Designing a helical minibinder against NusB

The binder covered a mostly helical surface of NusB, the transcription antitermination protein of Shewanella oneidensis. A tyrosine, a leucine and a phenylalanine formed the nonpolar middle of this patch, and an arginine, two glutamates and an aspartate lay around its rim. The binder, 65 residues long, set two helices against it. All structures and binding effects described here were computed, not measured.

Target sequence: MKPSERRKARRLAVQAIYSWQLSGNNIADVEHEFLTEQSLDGVDVAYFRELFAGVATKKTQLDELIIPHLDRPIDEVSPVEKAIVRLAAYELTFRKDVPFKVAINEAIELAKAFGADESHKFVNGLLDKLVARK

Starting binder sequence: DSDRDEEFEEVFRFFARMFRRFFRKYAPAIRKNKKGDGKDSKKIRRIFAEFLEHFRAWLRAMLRQ

Predicted complex (target, then binder):
Amino acid sequence: MKPSERRKARRLAVQAIYSWQLSGNNIADVEHEFLTEQSLDGVDVAYFRELFAGVATKKTQLDELIIPHLDRPIDEVSPVEKAIVRLAAYELTFRKDVPFKVAINEAIELAKAFGADESHKFVNGLLDKLVARK
Amino acid sequence: DSDRDEEFEEVFRFFARMFRRFFRKYAPAIRKNKKGDGKDSKKIRRIFAEFLEHFRAWLRAMLRQ
């Protein structure tokens, strides 16, 4: 496993999930755009494809895990924060080879990179509650 | 702080690509429907407003650092 390649895959996946959430384009079209319009150098492409398609196809299941820990309706959560927590919930649920501390830390870093001032605190607090239910 | 500059540039390029993708998706429909279906026009405006609000909030966070 190459952690840096997976980190880059997560960064690409959060962008694709965000694009998909906002545009309503079908999964294959969004994936194609991200695979063809930018450099994939250093990206674990298989992991990117799994994260994006996995979140998109399992969105309802992932939201069922997230919604009980929200302090507001999921429609009031910013699109970037939704994309990050959906990705993290996918890893926590379906990627047993990813330690939960890694999944949470990576999600916090995505929130710092792509989000607003307080996004990382929101993400951290939500994911802490999610893993505490185990 | 070359790592921070690279991260900022990456995310800025993400926003630029999103704007291009949004334009590519909706510009043909806007041109063809100048008189516009009110539902489609409202949906397009809402999506773009959400995108711009995210960009604005992100940029403010980066400029305060």
């Amino acid at each position: 496993m190459k952690p840096s390649e997976r980190r880059k895959a997560r960064r690409l996946a959060v962008q694709a999930i965000y694009s998909w959430q906002l545009s309503g384009n079908n999964i294959a079209d969004v994936e194609h755009e991200f695979l063809t319009e930018q450099s994939l150098d250093g990206v674990d492409v298989a992991y990117f494809r799994e994260l994006f398609a996995g979140v998109a196809t399992k969105k309802t299941q992932l939201d069922e895990l997230i919604i009980p820990h929200l302090d507001r309706p999921i429609d009031e959560v910013s699109p970037v924060e939704k994309a990050i927590v959906r990705l993290a919930a996918y890893e926590l649920t379906f990627r047993k080879d990813v330690p939960f501390k890694v999944a949470i830390n990576e999600a916090i870093e995505l929130a710092k990179a792509f989000g607003a001032d307080e996004s990382h605190k929101f993400v951290n607090g939500l994911l802490d509650k999610l893993v505490a239910r185990k | 702080d070359s790592d921070r500059d690279e991260e900022f540039e990456e995310v800025f390029r993400f926003f630029a690509r999103m704007f291009r993708r949004f334009f590519r998706k909706y510009a043909p429909a806007i041109r063809k429907n100048k008189k516009g279906d009110g539902k489609d026009s409202k949906k397009i405006r809402r999506i773009f407003a959400e995108f711009l609000e995210h960009f604005r909030a992100w940029l403010r966070a980066m400029l305060r650092q």

The first variant changed E to L at position 10, where the binder's first helix made a salt bridge with target R11. It was predicted to bind far more weakly and had no reliable pose. Losing the charge pair was the likely cause.

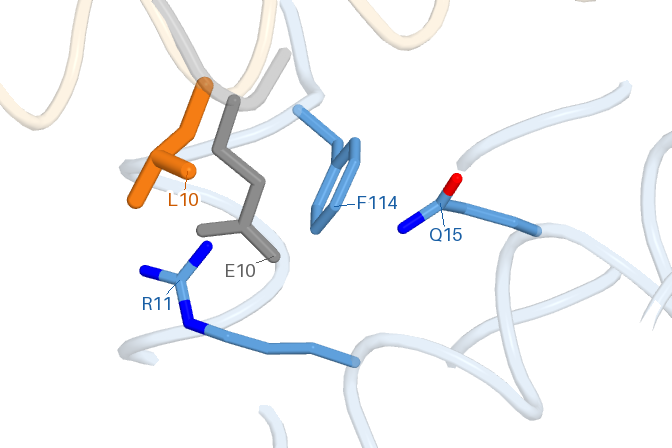
E to L at position 10 beside target R11, Q15 and F114, with the old side chain gray, the new one orange and target residues blue. In every panel, a dashed line is a polar contact in that particular model; a bond that most other predictions lack is treated as absent in the text.

Next door, binder V11 rested against target A113 and F114. Changing V to L at position 11 was expected to hurt badly. The complex could not be modelled with confidence, but leucine may have been too large for the space.

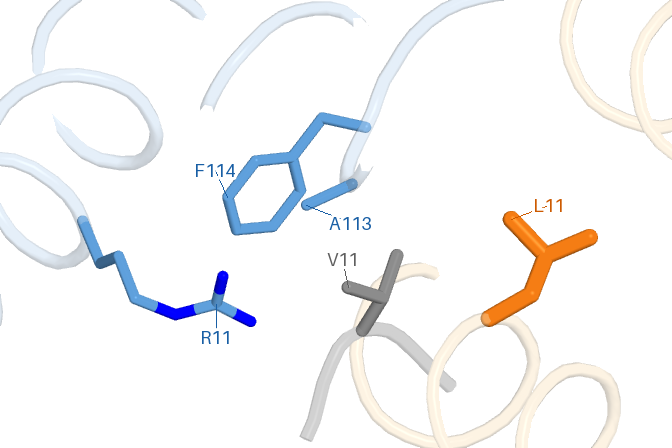
V to L at position 11, with target R11, A113 and F114.

V to M at position 11 put a more flexible chain in place of the same valine. This variant was far inferior by the score, and its placement was uncertain. Both replacements were nonpolar and longer, which suggested a snug site suited to a short, branched residue.

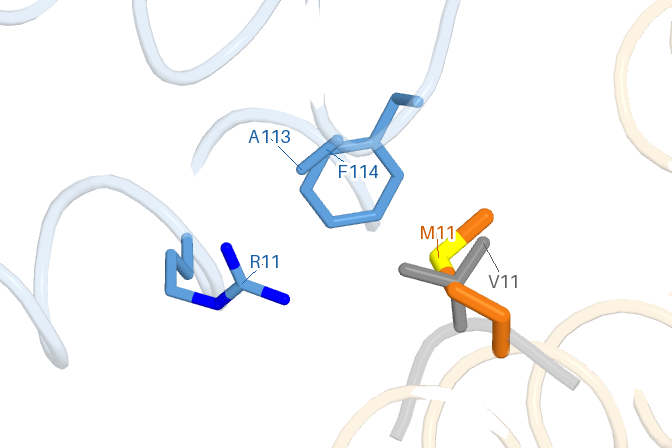
V to M at position 11, with target R11, A113 and F114.

E to D at position 10 shortened the acid paired with target R11 by one carbon. Predicted binding was weaker, again without a dependable pose. The penalty was smaller than with leucine, so charge and reach probably both mattered.

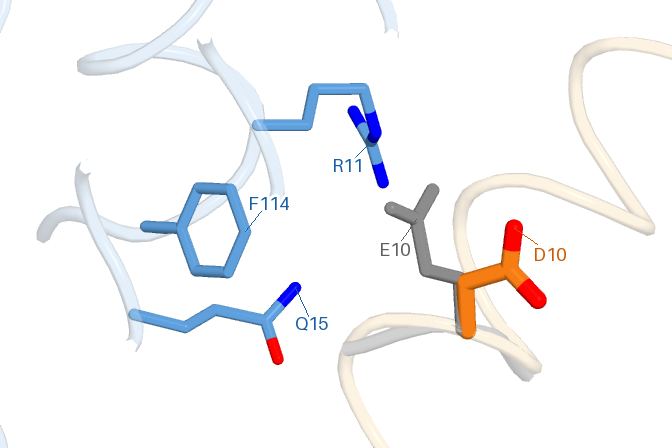
E to D at position 10, near target R11, Q15 and F114.

E to W at position 10 then came with W to F at position 58. The glutamate had paired with target R11, while W58, on the binder's second helix, had hydrogen-bonded to the backbone of target A113 and leaned on F114. Together the substitutions were expected to hurt greatly. No clear pose emerged, and the lost acid was a plausible but unproven cause.

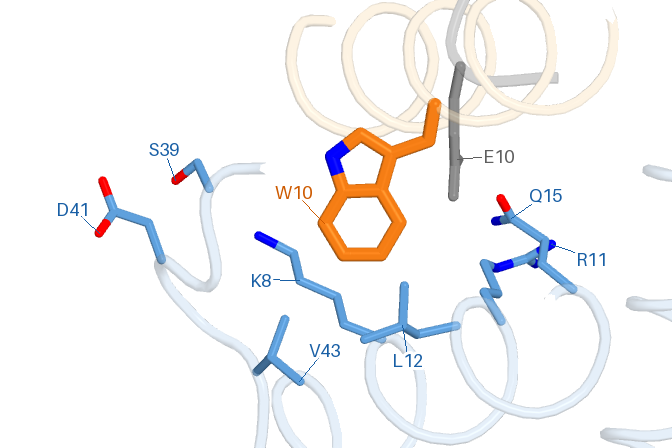
E to W at position 10, among target residues including K8, R11 and Q15.

Another variant combined H to M at position 54 with M to W at position 62, both on the second helix. Binder H54 had touched target Y18 and V80 and hydrogen-bonded to Y18 and the F114 backbone, whereas binder M62 only grazed target K112. The pair was far inferior by the score and could not be placed reliably. Lost hydrogen bonds or added bulk could have been responsible.

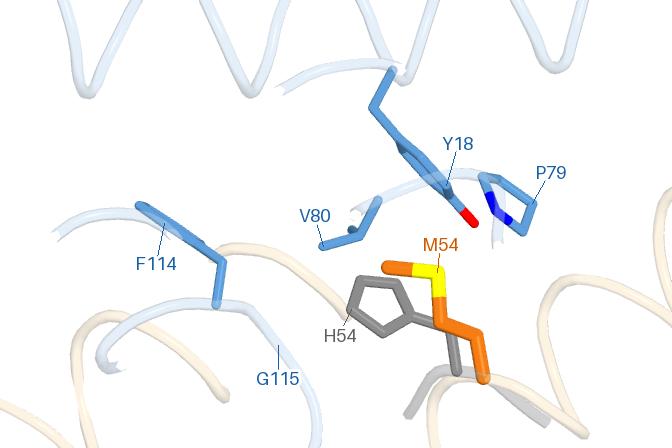
H to M at position 54, with target Y18, V80 and F114.

On the first helix, E to I at position 7 replaced a glutamate that formed a salt bridge with target R11 and lay against A113. The variant was predicted to bind more tightly and became the best design so far. Isoleucine only brushed those two residues, so the contacts did not explain the gain.

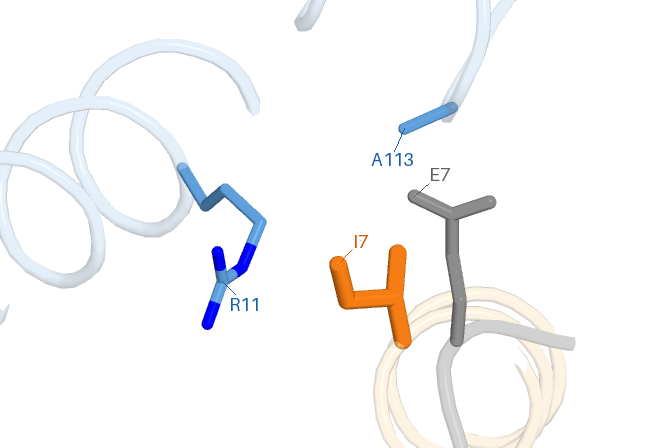
E to I at position 7, beside target R11 and A113.

With binder I7 carried forward, E to P at position 10 removed the remaining salt bridge to target R11. Much weaker binding was predicted, with no trustworthy pose. Besides lacking the charge, proline may have distorted the helix.

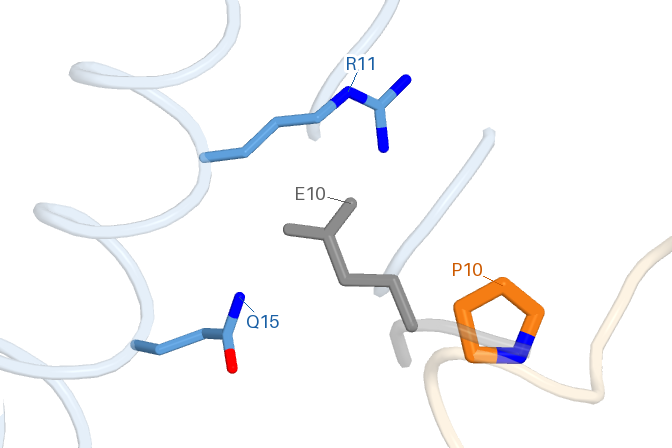
E to P at position 10, beside target R11 and Q15.

R to N at position 21 was paired with W to Y at position 58. The arginine, on the first helix, had formed salt bridges with target E33 and E37, and the tryptophan had met target A113 and F114. This combination was expected to hurt severely, and its pose was unresolved. Short, neutral asparagine could not have made those salt bridges, though tyrosine may have shared the blame.

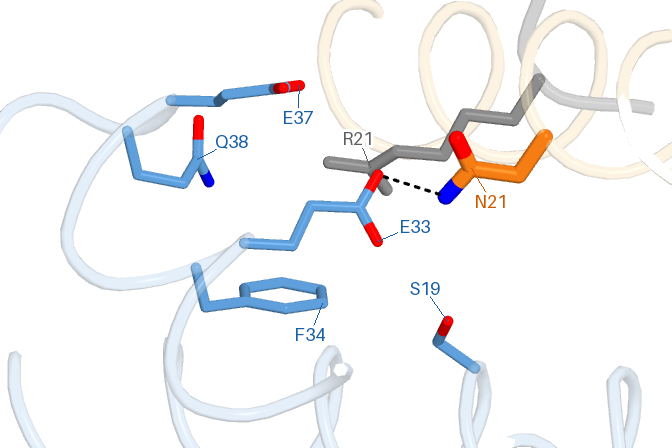
R to N at position 21, with target E33, F34 and E37.

F to L at position 14 came with A to M at position 61. Binder F14 had reached from the first helix to target Q15, Y18 and F114, and binder A61 from the second to target loop residues A116 and D117. By the score the result was far inferior, and no firm pose was found. Leucine may have left a hollow, or methionine may have crowded the loop.

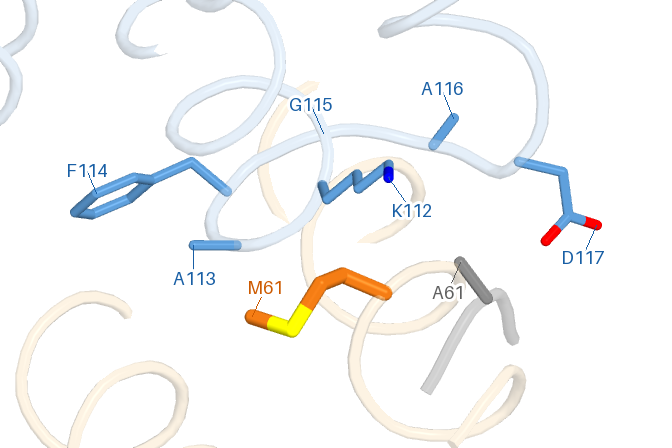
A to M at position 61, laid onto the earlier design's pose, near target A116 and D117.

H to D at position 54 put an acid where histidine had contacted target Y18, V80 and the F114 backbone. The substitution was expected to help and was carried forward. Aspartate kept the hydrogen bond to Y18 and the packing on Y18 and V80, and traded the F114 bond for bonds to target S78 and the V80 backbone. Binder A57 also settled against target A116. A carboxylate probably suited this cluster of hydroxyl and backbone donors.

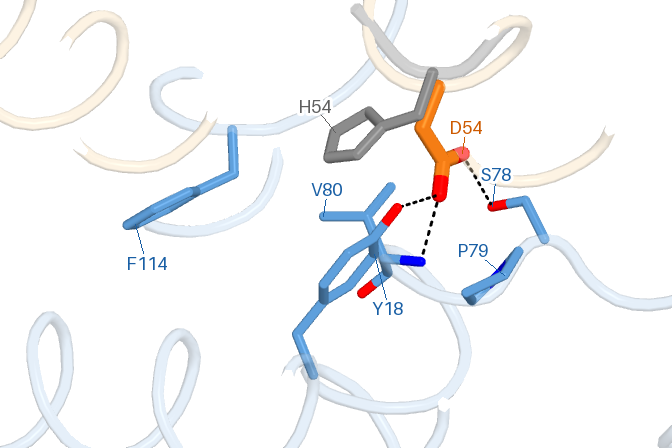
H to D at position 54, with target Y18, S78 and V80.

The next variant changed K to R at position 43, a second-helix site with no lasting target contact, and A to S at position 61, against target A116 and D117. Predicted binding was about the same, and neither was kept. Arginine also lacked a steady partner, while serine preserved the packing and added a hydrogen bond to D117, perhaps merely replacing one to water.

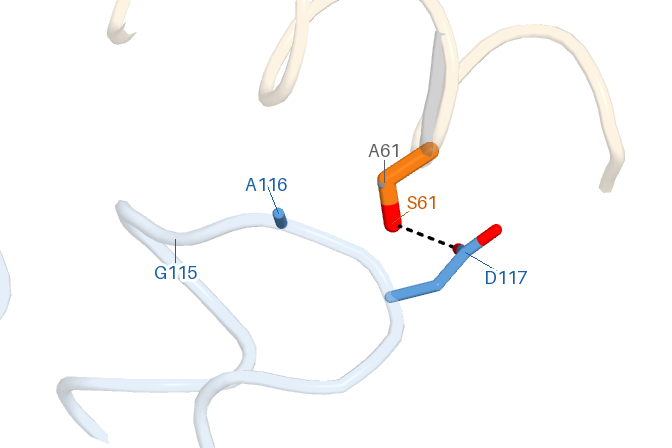
A to S at position 61, near target G115, A116 and D117.

W to F at position 58, now alone, removed the ring nitrogen that bonded to the backbone of target A113. It was expected neither to help nor to hurt, so tryptophan stayed. Phenylalanine lay against target A113 and F114, although binder F14 lost touch with F114. Aromatic packing seemed sufficient here, which pointed to position 10 as the trouble in the earlier pairing.

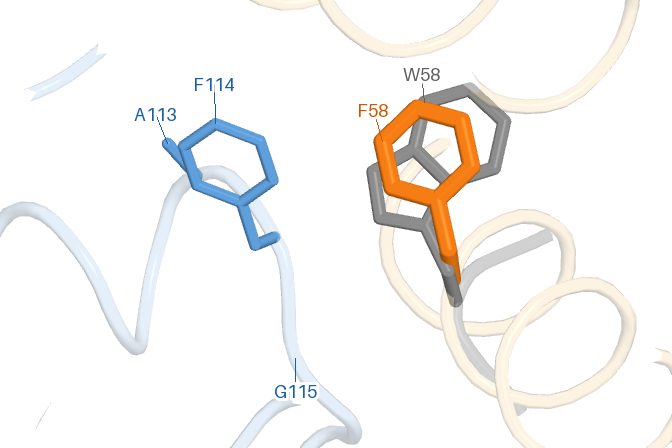
W to F at position 58, with target A113, F114 and G115.

W to F at position 58 was then joined by M to L at position 18, where the first helix met target Y18, S19 and L22. The variant was about level by the score and was set aside. Phenylalanine packed as before, and leucine reached only Y18. New contacts from binder F15 to target Y18 and from binder R17 to target Q38 may have compensated.

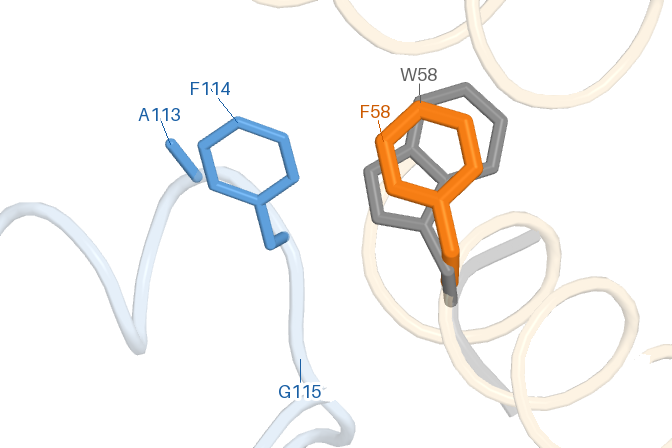
W to F at position 58 in the double variant, with target A113, F114 and G115.

E to Q at position 50 neutralized a second-helix residue lying against target P79. Predicted binding hardly moved, and the best design so far stood. Glutamine kept that contact, suggesting the charge mattered little, and binder R64 gained packing against target D117.

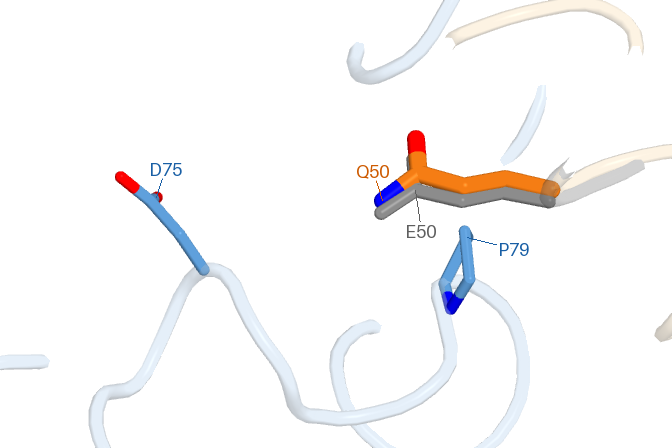
E to Q at position 50, near target D75 and P79.

M to F at position 18 placed a ring where methionine touched target Y18, S19 and L22. With no real change in expected binding, it was not adopted. The ring reached the same residues, but binder F51 lost contact with target Y18, and binder D54 lost its bond to the target's V80 backbone.

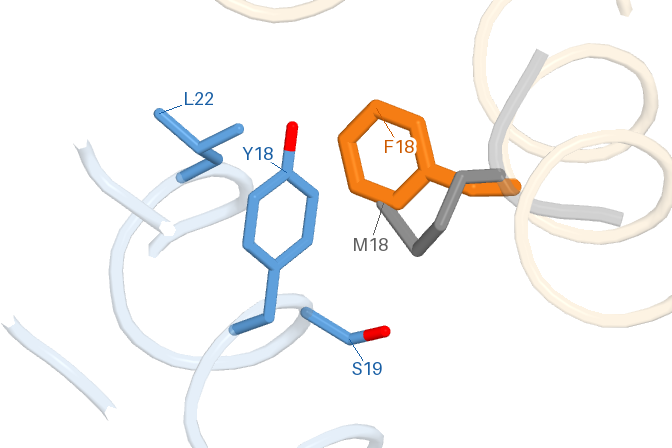
M to F at position 18, with target Y18, S19 and L22.

A to R at position 16 altered a first-helix residue with no consistent target partner. The variant was predicted to bind about as well and was not retained. Arginine found no partner either, probably because the position faced away.

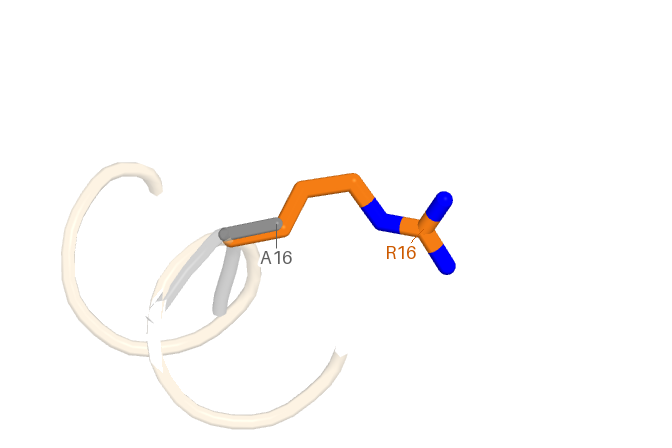
A to R at position 16, with no target residue near enough to draw.

E to Q at position 50 returned alongside F to I at position 51. The glutamate had touched target P79, and the phenylalanine target Y18 and L22. This pair was superior by the score and became the best design so far. Binder Q50 now spanned target L22 and P79, while I51 touched only L22. Binder R17 gained a hydrogen bond to target Q38, though binder I47 left L22 and D54 lost its bond to the target's V80 backbone. Since glutamine alone had changed little, isoleucine or the combination probably let the helices seat better.

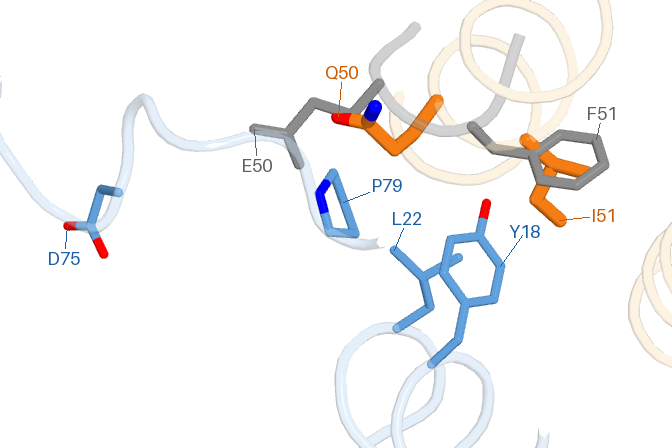
E to Q at position 50 and F to I at position 51, with target Y18, L22 and P79.

On this background, M to F at position 18 replaced a methionine that touched target Y18 and S19. The variant was predicted to bind more weakly, and methionine stayed. The ring added target L22, but binder F14, R17 and R21 lost contacts with target F114, Q38 and F34, respectively. Bulk that was tolerated earlier may have displaced the first helix once its neighbors had changed.

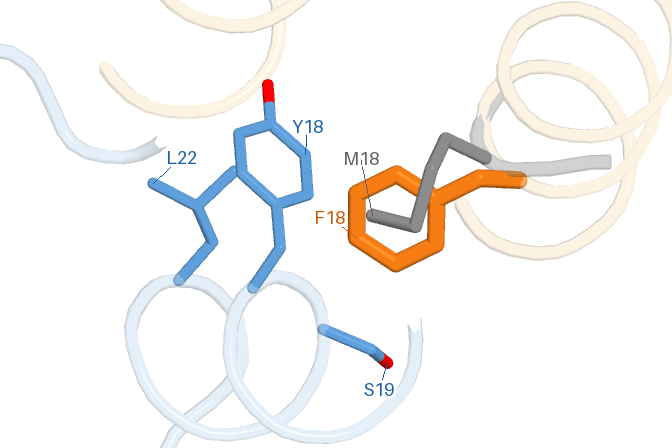
M to F at position 18 in the design carrying Q50 and I51, with target Y18, S19 and L22.

The best design overall carried E to I at position 7, E to Q at position 50, F to I at position 51 and H to D at position 54. It was predicted to bind far more tightly than the starting design, through a confidently modelled interface.

Final binder sequence: DSDRDEIFEEVFRFFARMFRRFFRKYAPAIRKNKKGDGKDSKKIRRIFAQILEDFRAWLRAMLRQ

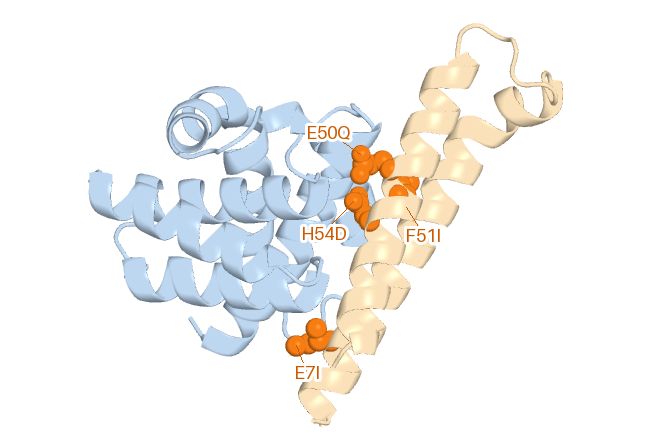
The final complex, with the target pale blue, the binder pale orange and side chains that differ from the start as orange spheres.

For this surface, the predictions favored closely fitted nonpolar side chains in the middle: binder V11 and F14 against target F114, binder F14 and M18 against target Y18, and binder I51, accompanied by Q50, against target L22. Either tryptophan or phenylalanine served at position 58, and alanine or serine at position 61. Among polar contacts, they favored glutamate at position 10 for target R11 and aspartate at position 54 for the hydroxyl of target Y18, while position 7 did better with isoleucine than with another acid. Binder R21 and R24 faced the target's acidic E33 and E37, and binder R64 paired with target D117, though neither these arginines nor F14 were changed alone. The predictions argued against shortening or removing the acid at position 10, lengthening the side chain at position 11, and putting phenylalanine at position 18 once Q50 and I51 were in place.